# Substitutions in a minibinder against a heavy-metal-associated domain

The target was a heavy-metal-associated domain-containing protein from a Saprospiraceae bacterium.

Target sequence: MNMEIKVENIKCNGCAHSIKTGLMKIDGIKEVDVDIEHGSIRIDCMENLDRDIITSKLHSMGYPEPGKGSGLTTATSFVSCMIGRVTS

Starting binder sequence: QDEEELMEEIKANPEAREIIYAMGAAVELLQDGGKKNKRKRLRKIRKLLKSGKEKAKKAKEKIKNDEKKKLFYKVLSLIIETFDQMLKSLP

In silico complex, binder last:
């Protein structure tokens, strides 16, 4: 099935790489496409995959759903982006 | 070391957590659009950023010779650069 999840804090290719890499570790995810411009993530996954597993992981990386962010999630997204830069 | 392992290492480090909390607190105050006490708020932001930068420099020094922490060392360097950019952007 296909999901689309909107999040805050996607700013660069480093963020997109970190999100794709992190989500692809979840069992049942087949493909992840990050749209930096619209702050959205399209996910091709198996039919019974729980959306909350995906949104919880995104939040922990600094990418909360709209309106659920804070200064801390923004700072966490900076670190996620930095990690993407130094591991690529 | 993959990205998730590095993020978990950073989150598990008490000094790194304090640094990230300081950055987050500064961002929170920057996003506060309130006009009352603007000069006091800017002084608080500047203090948080300077303190967080100093903590990041100390944490970086502690691990500079640890071959197992090369990527963490690089992330701390980028964190310091981010603090400097945020300080430079203040009025």
């Amino acid at each position: 099935m296909n999901m689309e999840i909107k999040v805050e804090n996607i700013k660069c290719n480093g963020c997109a790489h970190s999100i794709k890499t992190g989500l692809m570790k979840i069992d049942g995810i087949k493909e992840v496409d990050v749209d930096i411009e619209h702050g959205s993530i399209r996910i091709d996954c198996m039919e019974n995959l729980d959306r909350d597993i995906i949104t919880s992981k995104l939040h922990s990386m600094g990418y909360p759903e709209p309106g659920k962010g804070s200064g801390l999630t923004t700072a966490t997204s900076f670190v996620s982006c930095m990690i993407g830069r130094v591991t690529s | 070391q993959d990205e998730e392992e590095l993020m978990e290492e950073i989150k598990a480090n008490p000094e790194a957590r304090e640094i990230i909390y300081a950055m987050g607190a500064a961002v929170e105050l920057l996003q506060d659009g309130g006009k009352k006490n603007k000069r006091k708020r800017l002084r608080k932001i500047r203090k948080l950023l300077k303190s967080g930068k100093e903590k990041a420099k100390k944490a970086k020094e502690k691990i500079k010779n640890d071959e197992k922490k090369k990527l963490f060392y690089k992330v701390l360097s980028l964190i310091i650069e981010t603090f400097d950019q945020m300080l430079k952007s203040l009025p």

All structures, and all gains or losses in binding, were computed rather than measured.

## Trial 1

Binder glutamate 3 was changed to valine and methionine 23 to alanine. Glu3 had hydrogen-bonded to target His17 and Thr87, while Met23 lay against target Ala75 and Phe78. The variant scored far below the starting design in silico and could not be placed reliably on the target. Valine's lack of side-chain hydrogen bonding, alanine's short reach, or both may have been responsible.

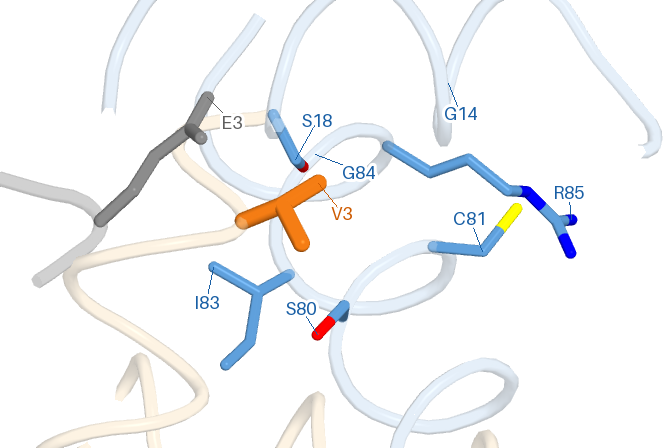
Glutamate 3 to valine, overlaid on the earlier pose near target Ser18, Ile83 and Gly84, with the old side chain gray, the new one orange and target residues blue. Here and below, any dashes link polar atoms that lie close in one sampled model; the text counts only contacts that most of the models share.

## Trial 2

Aspartate 2 became glycine, and leucine 78 became tyrosine. Asp2 had formed a salt bridge with target Lys25; Leu78, in helix 4, had touched target Met82 and Arg85. The pair was predicted to weaken binding. Tyr78 also reached target Val86, but Gly2 made no lasting contact, making the lost salt bridge a plausible cause.

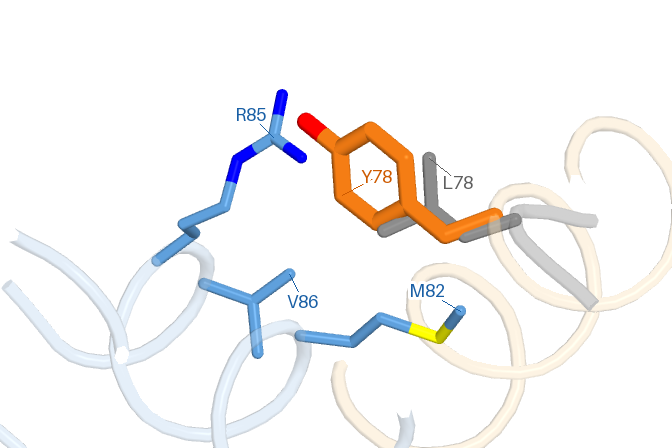
Leucine 78 to tyrosine, beside target Met82, Arg85 and Val86.

## Trial 3

This trial combined aspartate 2 to leucine, lysine 11 to methionine, glutamine 31 to asparagine and lysine 74 to proline. The original residues had, respectively, paired with target Lys25, hydrogen-bonded to the target's Ser60 backbone, grazed its Thr74 and rested on its Val86. The variant was expected to be a much weaker binder, and no dependable complex emerged. Proline may have disrupted helix 4, though its effect was not isolated.

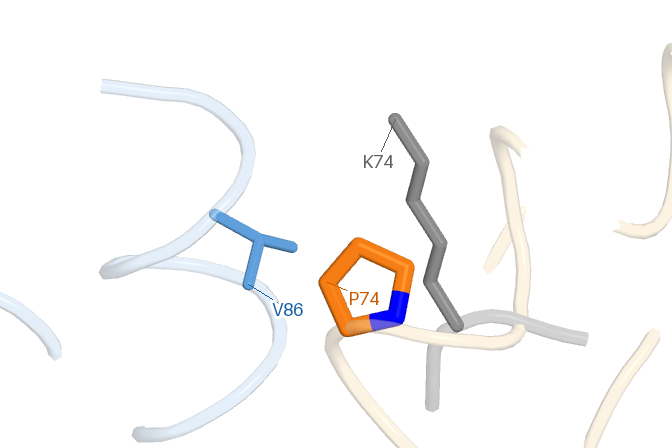
Lysine 74 to proline, near target Val86.

## Trial 4

The substitutions were aspartate 2 to glutamate, at the salt bridge to target Lys25, and methionine 7 to lysine. Met7, in helix 1, had covered target Val79, Ser80 and Ile83. The variant underperformed in silico. Glu2 lost the salt bridge despite keeping its charge, and of Met7's partners Lys7 retained only Ile83. A charged group probably suited this largely nonpolar patch poorly, but either substitution could have contributed.

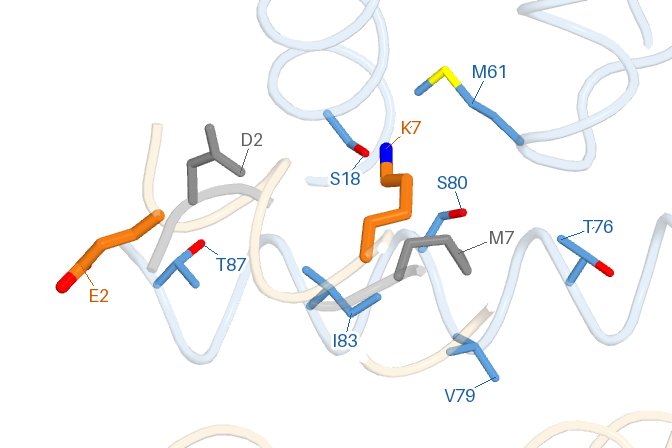
Methionine 7 to lysine and aspartate 2 to glutamate, with target Val79, Ser80, Ile83 and Thr87.

## Trial 5

Isoleucine 79, which lay against target Met82 from helix 4, was changed to glycine. This alone was predicted to weaken binding greatly, leaving the binder's placement uncertain. Glycine offers no side chain for packing and tends to destabilize helices, so both the interface and the fold may have suffered.

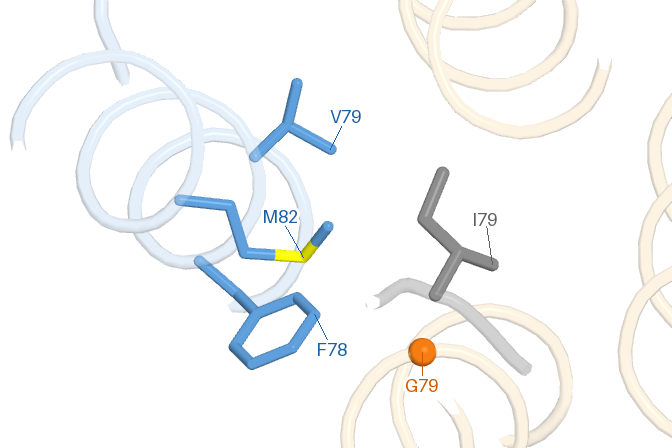
Isoleucine 79 to glycine, near target Phe78, Val79 and Met82.

## Trial 6

Helix 2 received tyrosine 21 to alanine and glutamate 28 to lysine; helix 4 received valine 75 to isoleucine and leucine 78 to phenylalanine. Tyr21 had touched target Leu72, and Glu28 had hydrogen-bonded to the target's Gly71 backbone. Val75 and Leu78 had both contacted target Met82. The computed result scored far below the starting design, with no trustworthy pose. Lost packing, charge reversal and crowding were all possible explanations.

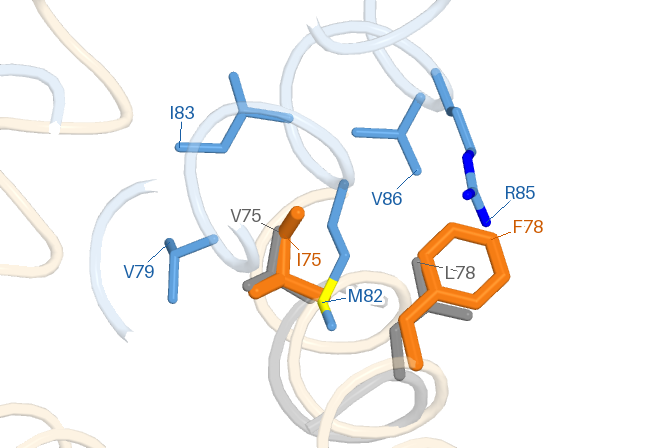
Valine 75 to isoleucine and leucine 78 to phenylalanine, facing target Met82, Ile83, Arg85 and Val86.

## Trial 7

Glutamate 4 to arginine was paired with leucine 78 to phenylalanine. Glu4 had formed salt bridges with target Lys25 and Lys57, and Leu78 had met target Met82 and Arg85. A far weaker binder was predicted, without a well-defined complex. Arginine was probably repelled by the lysines, although a cost from phenylalanine could not be excluded. The starting sequence remained the working design.

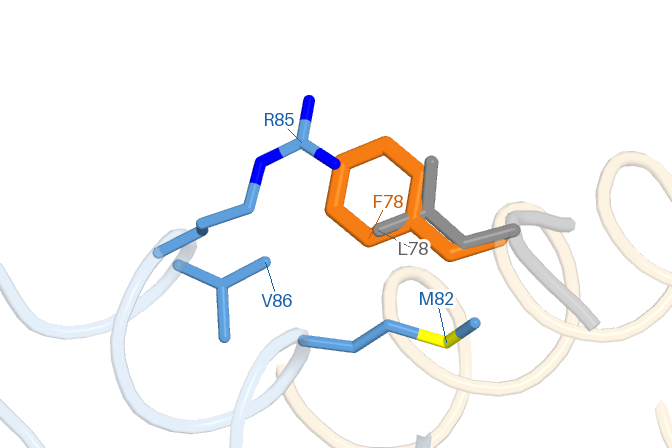
Leucine 78 to phenylalanine, beside target Met82, Arg85 and Val86.

## Trial 8

Isoleucine 79, in contact with target Met82, was changed to methionine. The substitution was predicted to strengthen binding and entered the working design. Met79 kept that contact and also reached target Val79. Its longer, flexible side chain apparently filled the hydrophobic space better, consistent with the poor result for glycine.

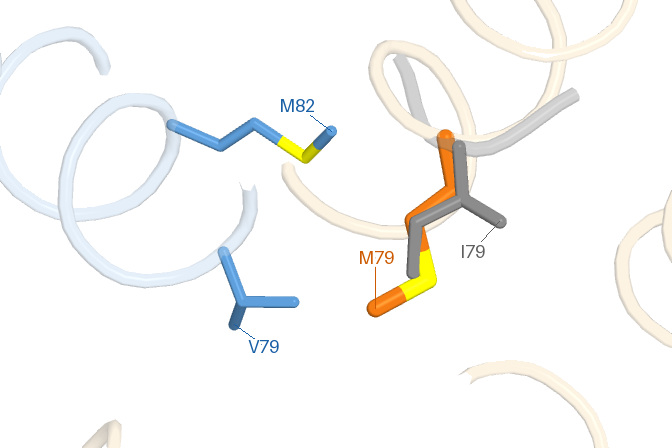
Isoleucine 79 to methionine, against target Val79 and Met82.

## Trial 9

Glutamate 4 became aspartate, and methionine 7 became phenylalanine. In the working design, Glu4 had paired with target Lys57 and touched Lys25, while Met7 covered target Val79, Ser80 and Ile83. The variant underperformed by a wide margin in silico. It adopted a different pose, with Asp4 paired to target Arg85 and Phe7 against target Met82 and Arg85. The shorter acid, the rigid ring or both may have fitted the original site badly.

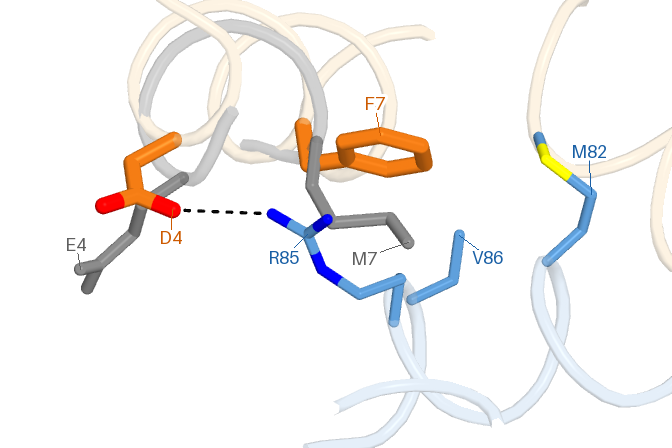
Methionine 7 to phenylalanine and glutamate 4 to aspartate, with target Met82, Arg85 and Val86.

## Trial 10

This trial introduced lysine 11 to glutamate and lysine 74 to alanine. Lys11 had hydrogen-bonded to the target's Ser60 backbone, and Lys74 had rested on target Val86. Predicted binding was essentially unchanged, and neither substitution was kept. Glu11 only brushed Ser60, while Ala74 still touched Val86, suggesting that neither lysine was essential.

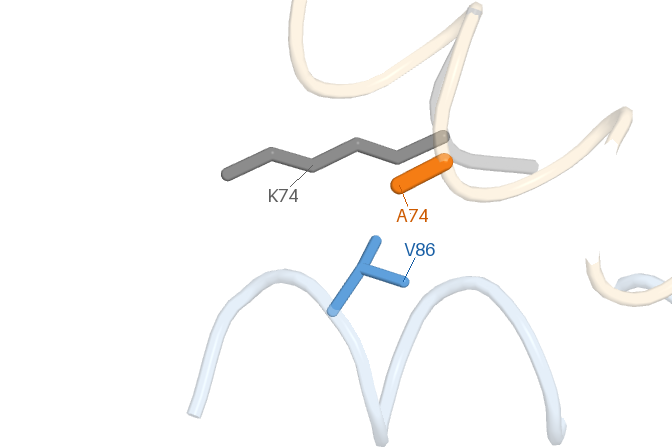
Lysine 74 to alanine, next to target Val86.

## Trial 11

The substitutions were isoleucine 19 to alanine, glutamate 28 to aspartate, leucine 78 to methionine and threonine 82 to lysine. Ile19 had no persistent target contact, and Glu28 had bonded to the target's Gly71 backbone. Leu78 had touched target Met82 and Arg85, and Thr82 only Met82. The variant outperformed the working design in silico and replaced it.

Ala19 stayed clear of the target, Asp28 preserved the hydrogen bond, and Met78 kept leucine's partners. Lys82 added target Phe78, although the binder's Ile10 and Val75 lost contact with target Val79 and Val86, respectively. Lysine's long hydrocarbon stem may have helped cover the hydrophobic surface, but no single substitution could be credited.

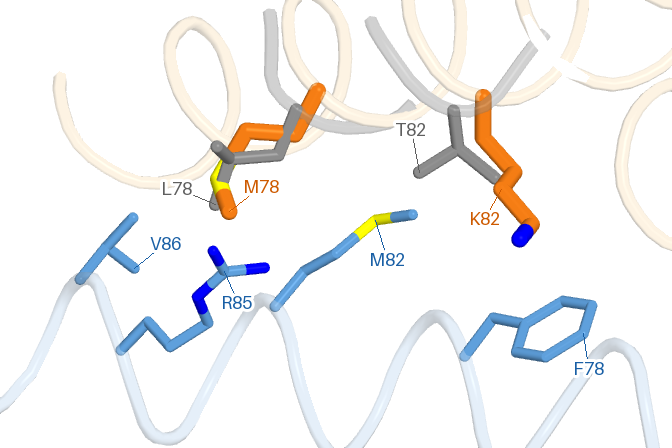
Leucine 78 to methionine and threonine 82 to lysine, with target Phe78, Met82, Arg85 and Val86.

## Trial 12

Aspartate 2, the salt-bridge partner of target Lys25, was changed to leucine alone. The result was expected to be a weaker binder. Leu2 lay against target Thr87 instead, and the neighboring Glu3 lost a hydrogen bond to target Ser18. Nonpolar contact apparently could not replace the charge pair, in line with the earlier variants at this position.

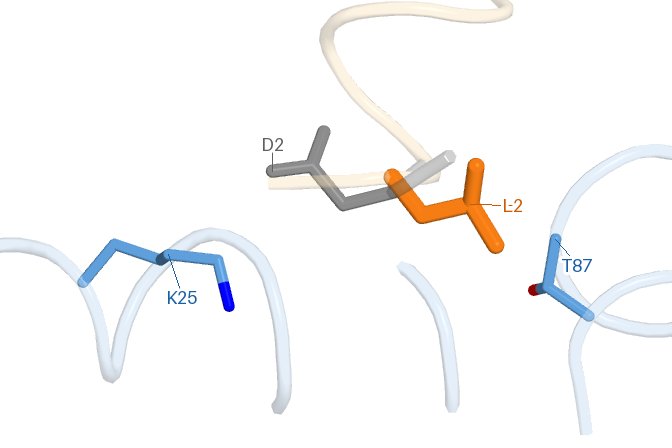
Aspartate 2 to leucine, with target Lys25 and Thr87.

## Trial 13

Glutamate 3 to asparagine was combined with lysine 74 to leucine. Glu3 had hydrogen-bonded to target His17, Ser18 and Thr87, and Lys74 had contacted target Val86. The variant scored above the working design in silico, so both substitutions were carried forward. Asn3 bonded to target Ser18, Thr21 and Thr87, whereas Leu74 scarcely met Val86. A compact amide, able to donate and accept hydrogen bonds, may have suited these hydroxyl-bearing residues, though leucine could also have helped.

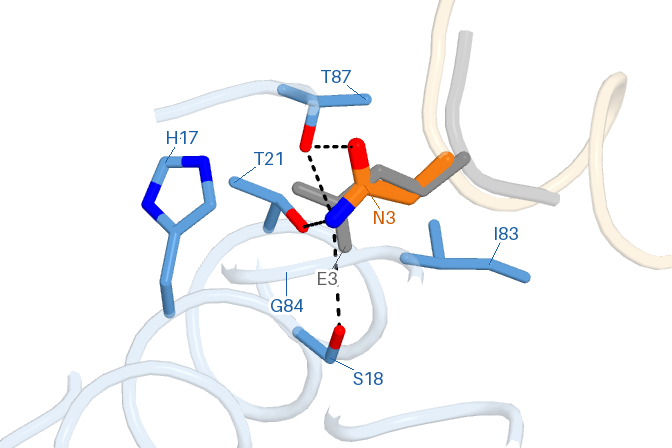
Glutamate 3 to asparagine, among target His17, Ser18, Thr21 and Thr87.

## Trial 14

Isoleucine 20 became valine, and methionine 78 became tyrosine. Ile20 had touched target Val79, and Met78 had spanned target Met82, Arg85 and Val86. The variant scored about level in silico and was not adopted. Val20 switched to target Ala75 and Tyr78 kept methionine's partners, while the binder's Met79 and Lys82 lost contact with target Met82. Position 78 thus seemed able to accommodate a ring, at least in this combination.

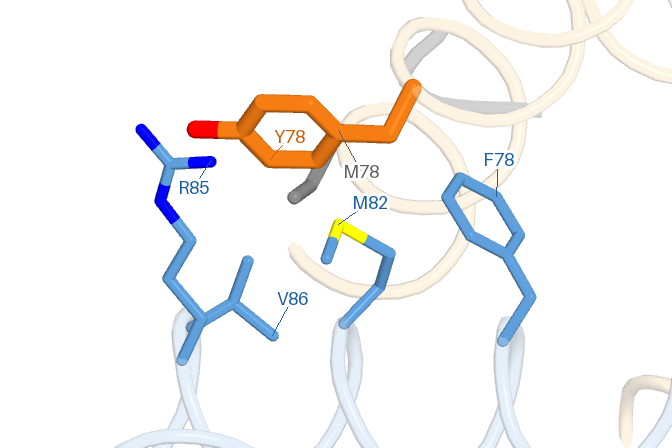
Methionine 78 to tyrosine, near target Phe78, Met82, Arg85 and Val86.

## Trial 15

Alanine 25, a helix 2 residue without a regular target contact, was changed to isoleucine. Predicted binding stayed about the same, and the working design was retained. Ile25 also stayed clear of the target, so its extra bulk presumably added nothing to the interface.

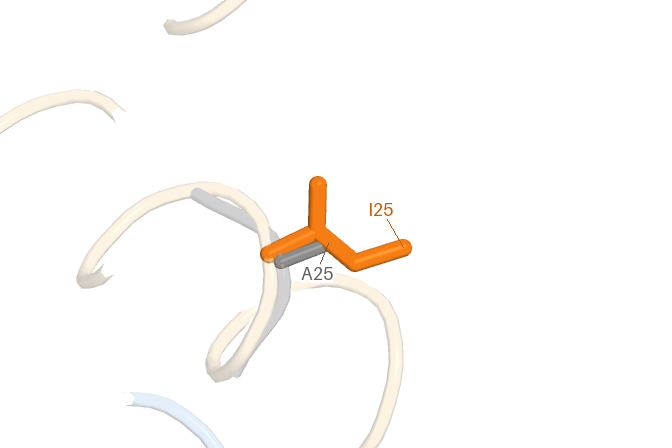
Alanine 25 to isoleucine, with no target residue near enough to be drawn.

## Trial 16

This trial combined leucine 6 to isoleucine, methionine 23 to isoleucine, glycine 24 to proline and lysine 82 to glutamate. Leu6 had touched target Ile83, and Met23 target Ala75 and Phe78. Gly24 had skimmed target Gly71, Leu72 and Ala75, while Lys82 lay on target Phe78 and Met82. Together they were predicted to weaken binding severely.

The pose shifted. Ile6 gained target Val79 and Pro24 pressed on target Thr74 and Ala75, but Ile23 lost Ala75 and Glu82 withdrew from its partners. Asp2 lost its salt bridge, and Asn3 its bonds to target Thr21 and Thr87. Proline may have distorted helix 2, though the other substitutions could have shared the blame.

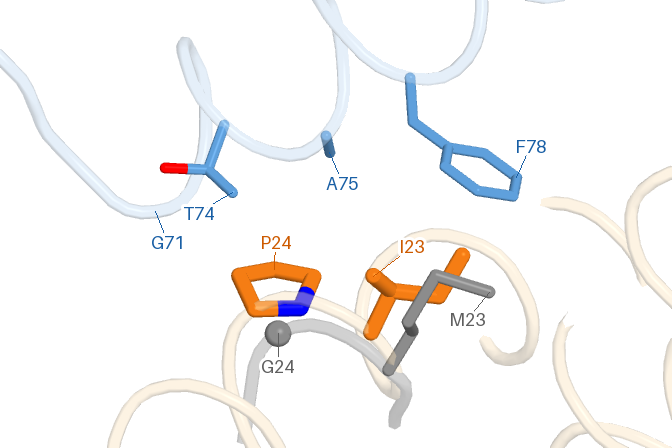
Glycine 24 to proline and methionine 23 to isoleucine, with target Gly71, Thr74, Ala75 and Phe78.

## What the predictions favored

The best design came from trial 13 and was expected to be a much stronger binder than the start. It carried Asn3, Ala19, Asp28, Leu74, Met78, Met79 and Lys82.

Final binder sequence: QDNEELMEEIKANPEAREAIYAMGAAVDLLQDGGKKNKRKRLRKIRKLLKSGKEKAKKAKEKIKNDEKKKLFYLVLSMMIEKFDQMLKSLP

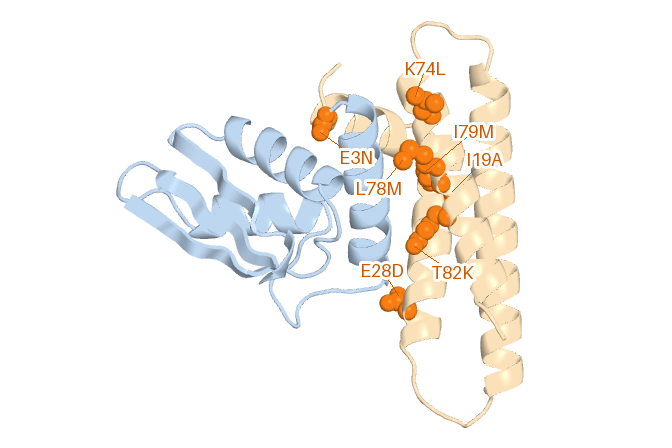
The final complex, with the target pale blue, the binder pale orange and side chains that differ from the start as orange spheres.

The predictions favored nonpolar coverage of the target helix bearing Ala75, Phe78, Val79, Met82, Ile83 and Val86. Binder Leu6, Met7, Ile10, Ile20, Met23, Leu71, Val75, Met78, Met79 and Lys82 supplied it. The clearest single gain came from a long, flexible hydrophobic side chain at binder position 79.

Around this core, the models favored aspartate at binder position 2 for target Lys25 and glutamate at 4 for target Lys57. The best design also had a small amide at 3 for target Ser18, Thr21 and Thr87, and an acid at 28 for the target's Gly71 backbone. Binder positions 11, 25 and 74 appeared more tolerant.

The predictions argued most directly against glycine at binder position 79 and against losing Asp2. With less certainty, because other substitutions accompanied them, they also disfavored replacing Glu4, Met7 or Met23, placing phenylalanine at 78, and putting proline inside the binding helices.